# Fitting a minibinder to the edge of a FliN-like domain

An exposed strand edge poses a mixed chemical problem: its backbone needs hydrogen bonds, while its side chains need oily or charged partners. The target here, a flagellar motor switch protein FliN-like C-terminal domain-containing protein, offered such an edge, with leucines scattered among acidic and basic residues.

Target sequence: MAVRSIDKSQWNAFLAGLSDALIGKRAEIEVGSLDLGDQILVERLPLVAISYDPRDDLISVRLESLDHLIRSPRELYVDVGLGGLSYLEVVDGEGARQIIKLTDPLALPDPDSLAR

Starting minibinder, 94 residues: MSADELFDEVVRVLAALGVPTVERDDSDDGETPPKRVRVVPRPKGRLYLIIEVLVLDPDGGEPRRRLESKFVRPKSPDDLRRIVRDAIDDLRRR

Nothing was measured at the bench; all structures and effects on binding were computed. Below, target residues are labelled as such, and all others belong to the binder.

Initially, the binder's third strand paired with the backbone of target D67 and L69, while its first two strands reached toward target D35, Q39 and L41. In each trial, a script made several replacements in the running best.

## Trial 1: A3R, R42E, L67M, S69V

In predicted binding, A3R, R42E, L67M and S69V made the design superior to the start. On the third strand, M67 kept the backbone pairing and also reached target L41, while V69 added target V31. This extra hydrophobic contact may have outweighed placing E42 beside the like charge of target D35. R3 had no steady contact. All four were carried forward.

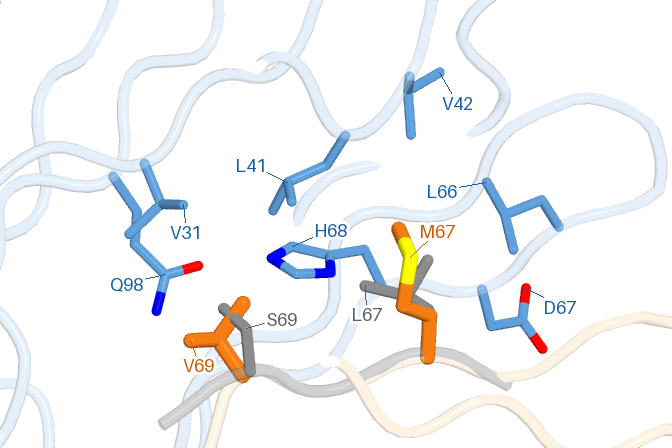
L67M and S69V near target V31, L41 and H68, with old side chains gray, new ones orange and target residues blue. Here and below, any dashes link polar atoms that lie close in one sampled model; the description keeps to bonds found in a majority of the models.

## Trial 2: R3A, D25W, E42R, L56P

Modelled binding under R3A, D25W, E42R and L56P was preserved, and the running best stayed. On the first strand, R42 removed the charge conflict with target D35 and hydrogen-bonded to the backbone of target L36, for no net benefit. The other positions had no steady target contact.

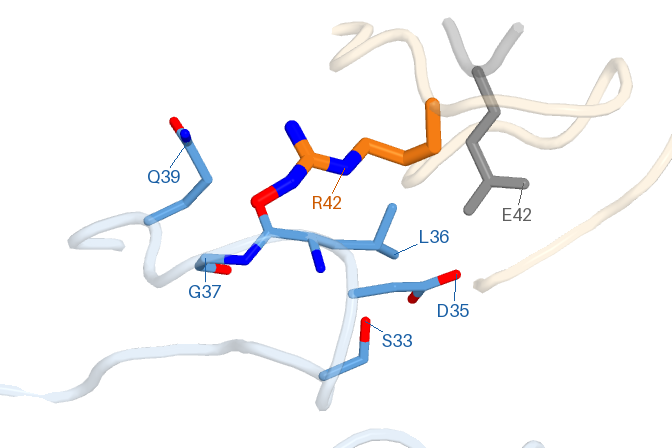
E42R beside target D35 and L36.

## Trial 3: E42K, R66Y, M67N, R73K

Against the running best, E42K, R66Y, M67N and R73K were predicted to leave a poorer binder. N67 kept the strand pairing but lost target L41, possibly because asparagine was too short. New contacts from K42 to target L36 and from Y66 to target D67 apparently did not compensate. K73 had no steady partner.

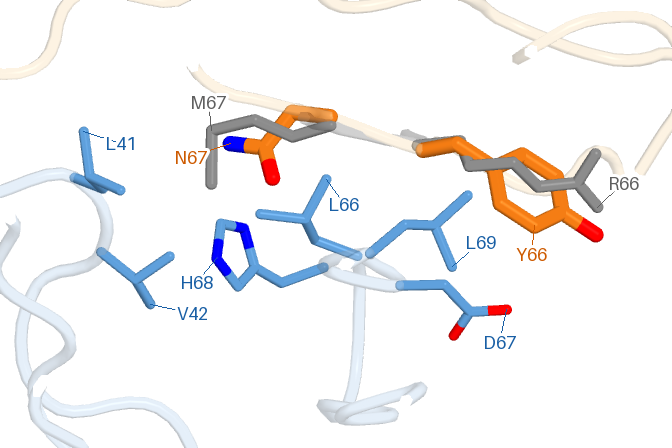
M67N and R66Y near target L41, D67, H68 and L69.

## Trial 4: R66K, E68Y, L91F, R94K

With R66K, E68Y, L91F and R94K, predicted binding weakened sharply, and no reliable complex emerged. Tyrosine could not reproduce E68's salt bridge to target R71, and phenylalanine may have crowded the spot where L91, on the second helix, met target L69. Neither change was tested alone.

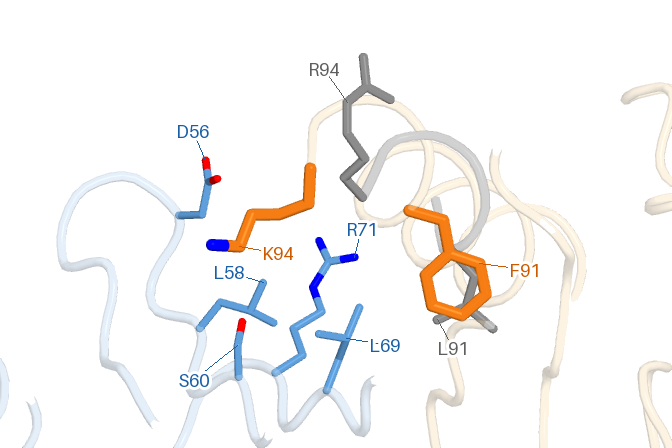
R94K and L91F near target D56, L58 and L69.

## Trial 5: Y48Q, I50V, R66E, V69N

Y48Q, I50V, R66E and V69N left expected binding on par with the running best, which stayed. On the second strand, Q48 traded target L36 for target Q39, and V50 still met target L41. N69 kept valine's partners, suggesting room for polarity there, while E66 sat near the like charge of target D67.

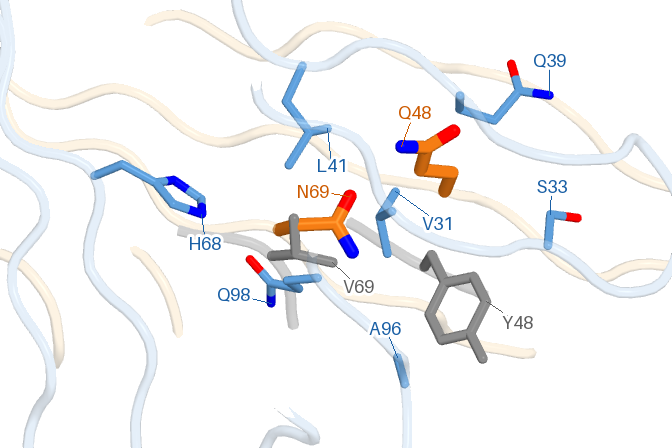
V69N and Y48Q near target V31, Q39 and L41.

## Trial 6: F71V, R73Y

Computed binding under F71V and R73Y was severely impaired, and the binder could not be placed with confidence. F71, on the third strand, had only grazed target E94, and loop residue R73 had no steady partner, so the contacts did not explain the loss.

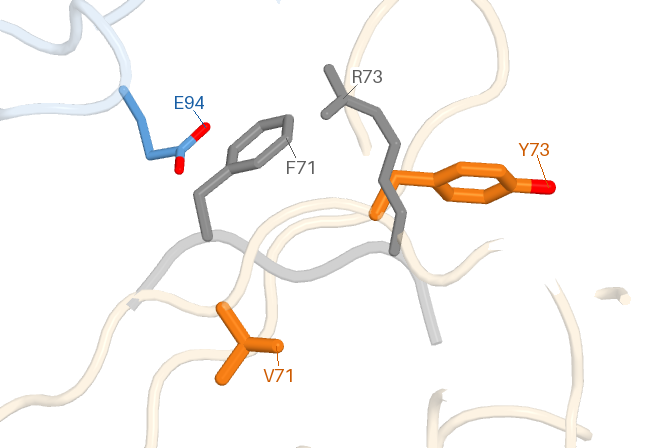
F71V and R73Y near target E94, laid onto the earlier design's pose.

## Trial 7: R46K, R94D

R46K and R94D were predicted to leave binding essentially unchanged, and were not kept. Lysine preserved the salt bridge to target D35. At the binder's tail, D94 exchanged faint contacts with target L58 and L69 for a place near the like charge of target D56, without evident cost.

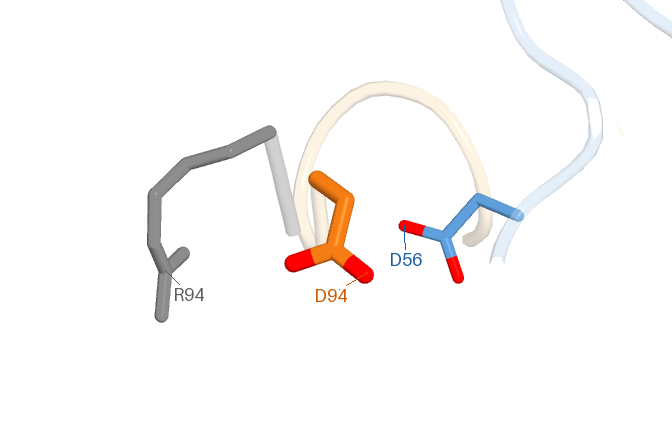
R94D beside target D56.

## Trial 8: R64N, R65D, E68D, R73W

With R64N, R65D, E68D and R73W, modelled binding weakened greatly, leaving no trustworthy pose. R64 had formed a salt bridge with target D67, and E68 with target R71. Neutralizing one side chain and shortening the other plausibly loosened the third strand, while D65 added negative charge near target D67.

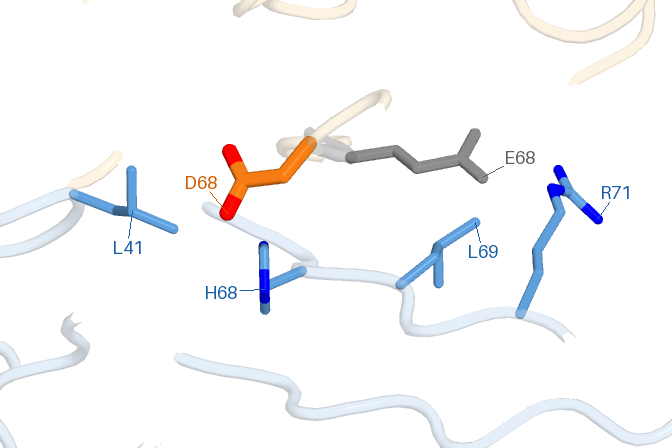
E68D near target L69 and R71, laid onto the earlier design's pose.

## Trial 9: F7K, F71N

In predicted binding, F7K and F71N made the design far superior to the running best. Where phenylalanine had brushed target E94, N71 formed a backbone hydrogen bond to it and rested against target A96. V69 shifted from target L41 to target Q98. A smaller, polar residue may have suited this acidic loop, though K7, without a steady target contact, could have helped indirectly. Both were carried forward.

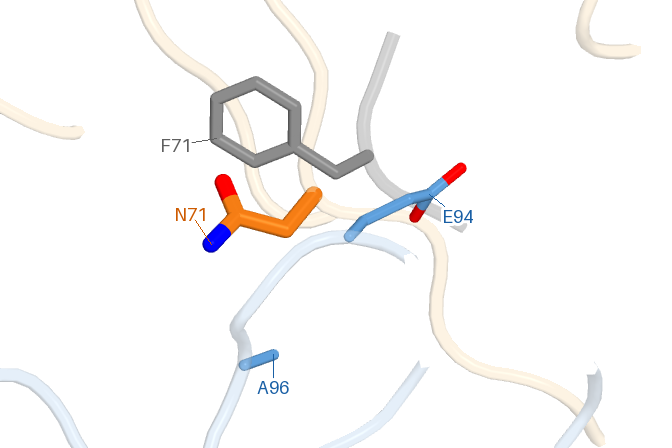
F71N beside target E94 and A96.

## Trial 10: P43N, R65N, M67Q, E68Q

Expected binding under P43N, R65N, M67Q and E68Q was preserved, so the running best stood. N43 eased away from target D35, N65 lost target L66, and Q68 gave up the salt bridge to target R71. The backbone pairing survived and Q67 hydrogen-bonded to target H68, which may have been enough.

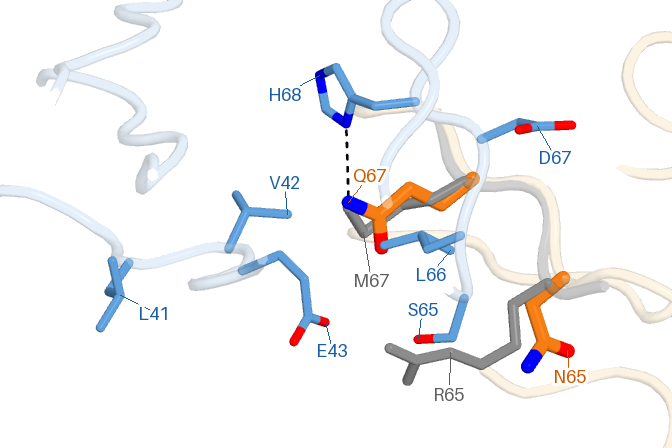
M67Q and R65N along target L66, D67 and H68.

## Trial 11: V40T, I50R, M67L, L91V

V40T, I50R, M67L and L91V were predicted to leave a much poorer binder, with no dependable pose. I50R put a long, charged side chain where isoleucine had met target L41, and L91V shortened the partner of target L69. Either seemed a likelier cause than threonine beside target Q39 or the return of the original L67.

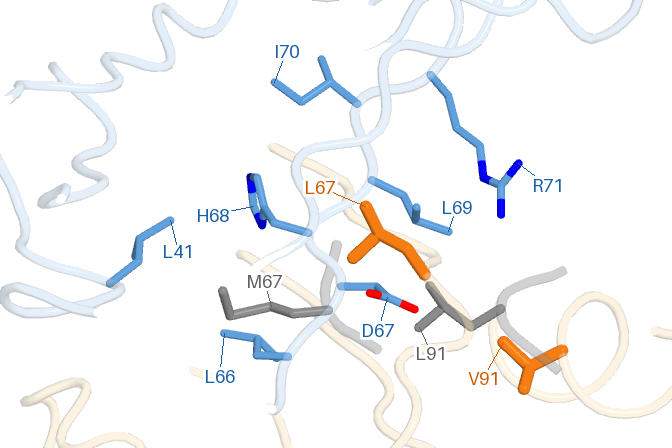
M67L and L91V near target L66, H68 and L69, laid onto the earlier design's pose.

## Trial 12: L14V, E42I, N71F, L91A

With L14V, E42I, N71F and L91A, computed binding weakened sharply. F71 still touched target E94 and A96, but the backbone hydrogen bond disappeared, as did K70's salt bridge to target E94. A91 no longer reached target L69. These losses probably outweighed I42's firmer contact with target L36; V14 had no steady partner.

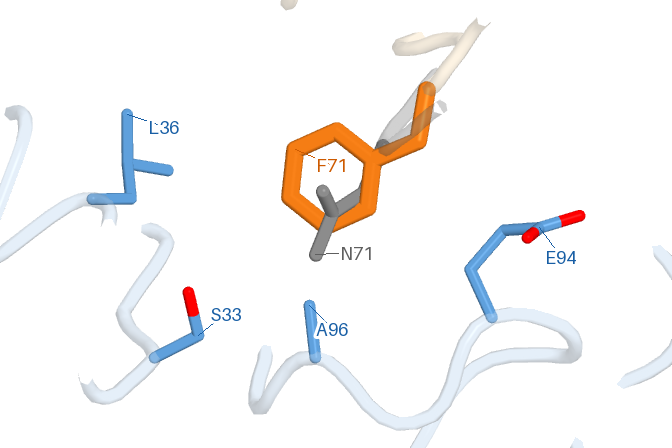
N71F near target E94 and A96.

## Trial 13: R64Y, M67D, V69H, L91W

In modelled binding, R64Y, M67D, V69H and L91W made the design far inferior to the running best, with no convincing complex. The set removed the charge pairing with target D67, put an acid beside target L66, and added bulk near target Q98 and L69. Any of these could have contributed.

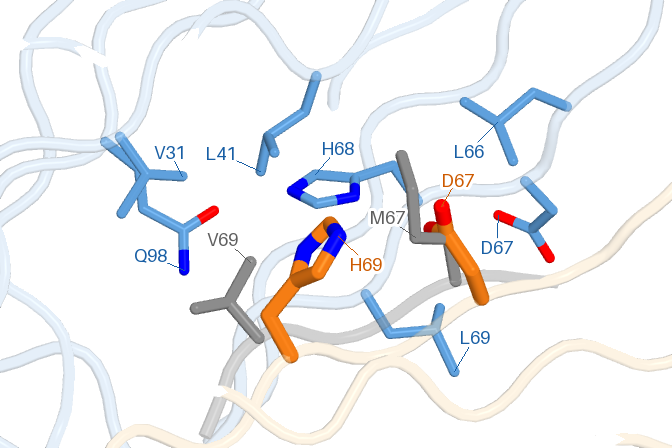
M67D and V69H near target L66, H68 and Q98.

## Trial 14: D25F, D26N, Y48L, D90N

Predicted binding under D25F, D26N, Y48L and D90N was improved. L48 kept target V31 and S33 but lost tyrosine's hydrogen bond to the backbone of target G32. N90 drew away from target R71, and loop residues F25 and N26 had no steady partners. The contacts did not explain the gain, though shedding negative charge may have suited this acidic site. All four were carried forward.

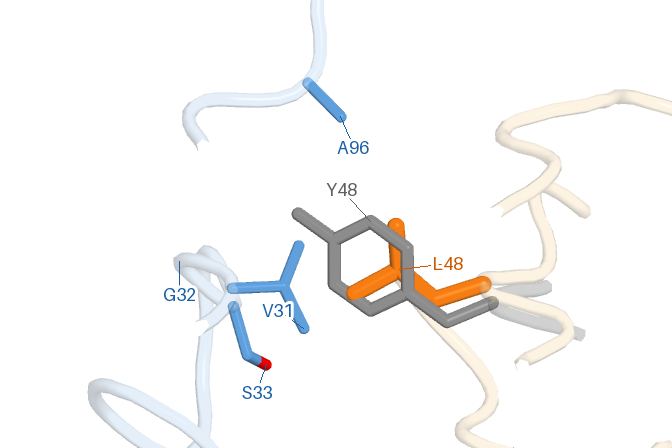
Y48L beside target V31, G32 and S33.

## Trial 15: R46L, R65P, K70I, N71P

Against the running best, R46L, R65P, K70I and N71P were predicted to leave a poorer binder. P65 kept its backbone pairing, and position 46 remained marginal. The likelier trouble lay at target E94, which lost both K70's salt bridge and N71's backbone hydrogen bond.

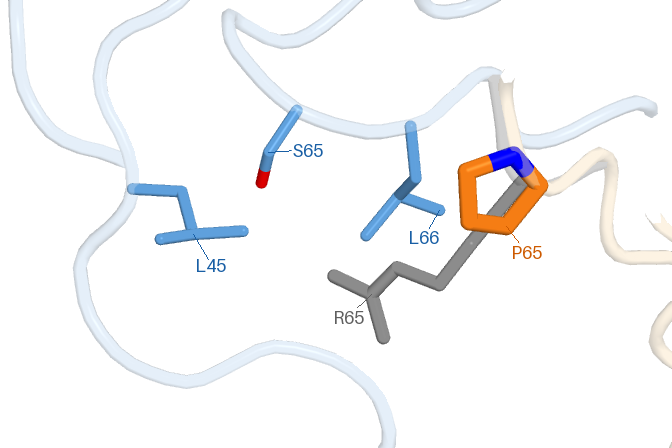
R65P near target L45, S65 and L66.

## Trial 16: V40F, E52Q

With V40F and E52Q, expected binding held steady, and neither was kept. The larger F40 retained target Q39 and added target L36, while position 52 still only skimmed target L66. Elsewhere, R94 lost a salt bridge to target D56, perhaps offsetting the added contact.

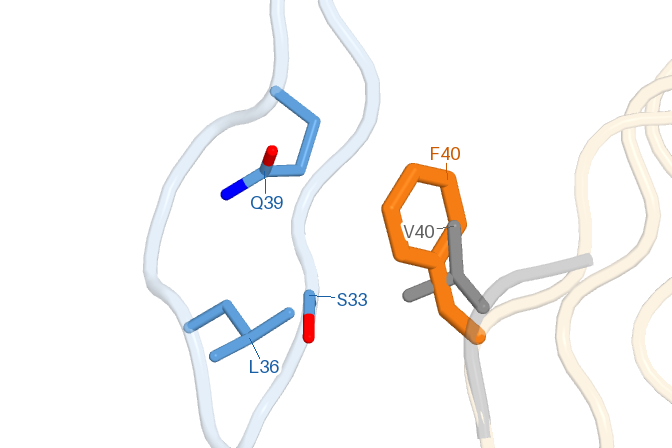
V40F near target L36 and Q39.

## The final design

The overall best came from trial 14 and was predicted to bind far better than the start, with a confidently modelled interface. It carried A3R, F7K, D25F, D26N, R42E, Y48L, L67M, S69V, F71N and D90N.

Final sequence: MSRDELKDEVVRVLAALGVPTVERFNSDDGETPPKRVRVVPEPKGRLLLIIEVLVLDPDGGEPRRRMEVKNVRPKSPDDLRRIVRDAIDNLRRR

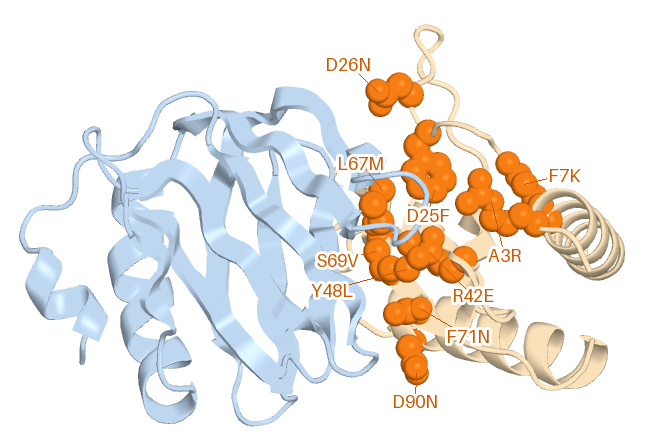
The final complex, with the target pale blue, the binder pale orange and side chains that differ from the start as orange spheres.

## What this target wants

The predictions favored a binder strand whose positions 65 and 67 paired with the backbone of target D67 and L69. Long, uncharged methionine or glutamine suited position 67, whereas asparagine and aspartate appeared only in losing sets. Complementary charges lined this strand: R64 faced target D67, K70 faced target E94, and E68 faced target R71, although glutamine was tolerated at 68. At 71, the favored residue was small, polar asparagine.

Around the strand, the predictions favored medium-sized hydrophobic side chains: L48 against target V31, I50 against target L41, and L91 against target L69. Every set that resized L91 fared far worse. Other changes to avoid were a charge at 50, the loss of R64, and disruption of the contacts with target E94. Because replacements always came in groups, each of these preferences remained an inference.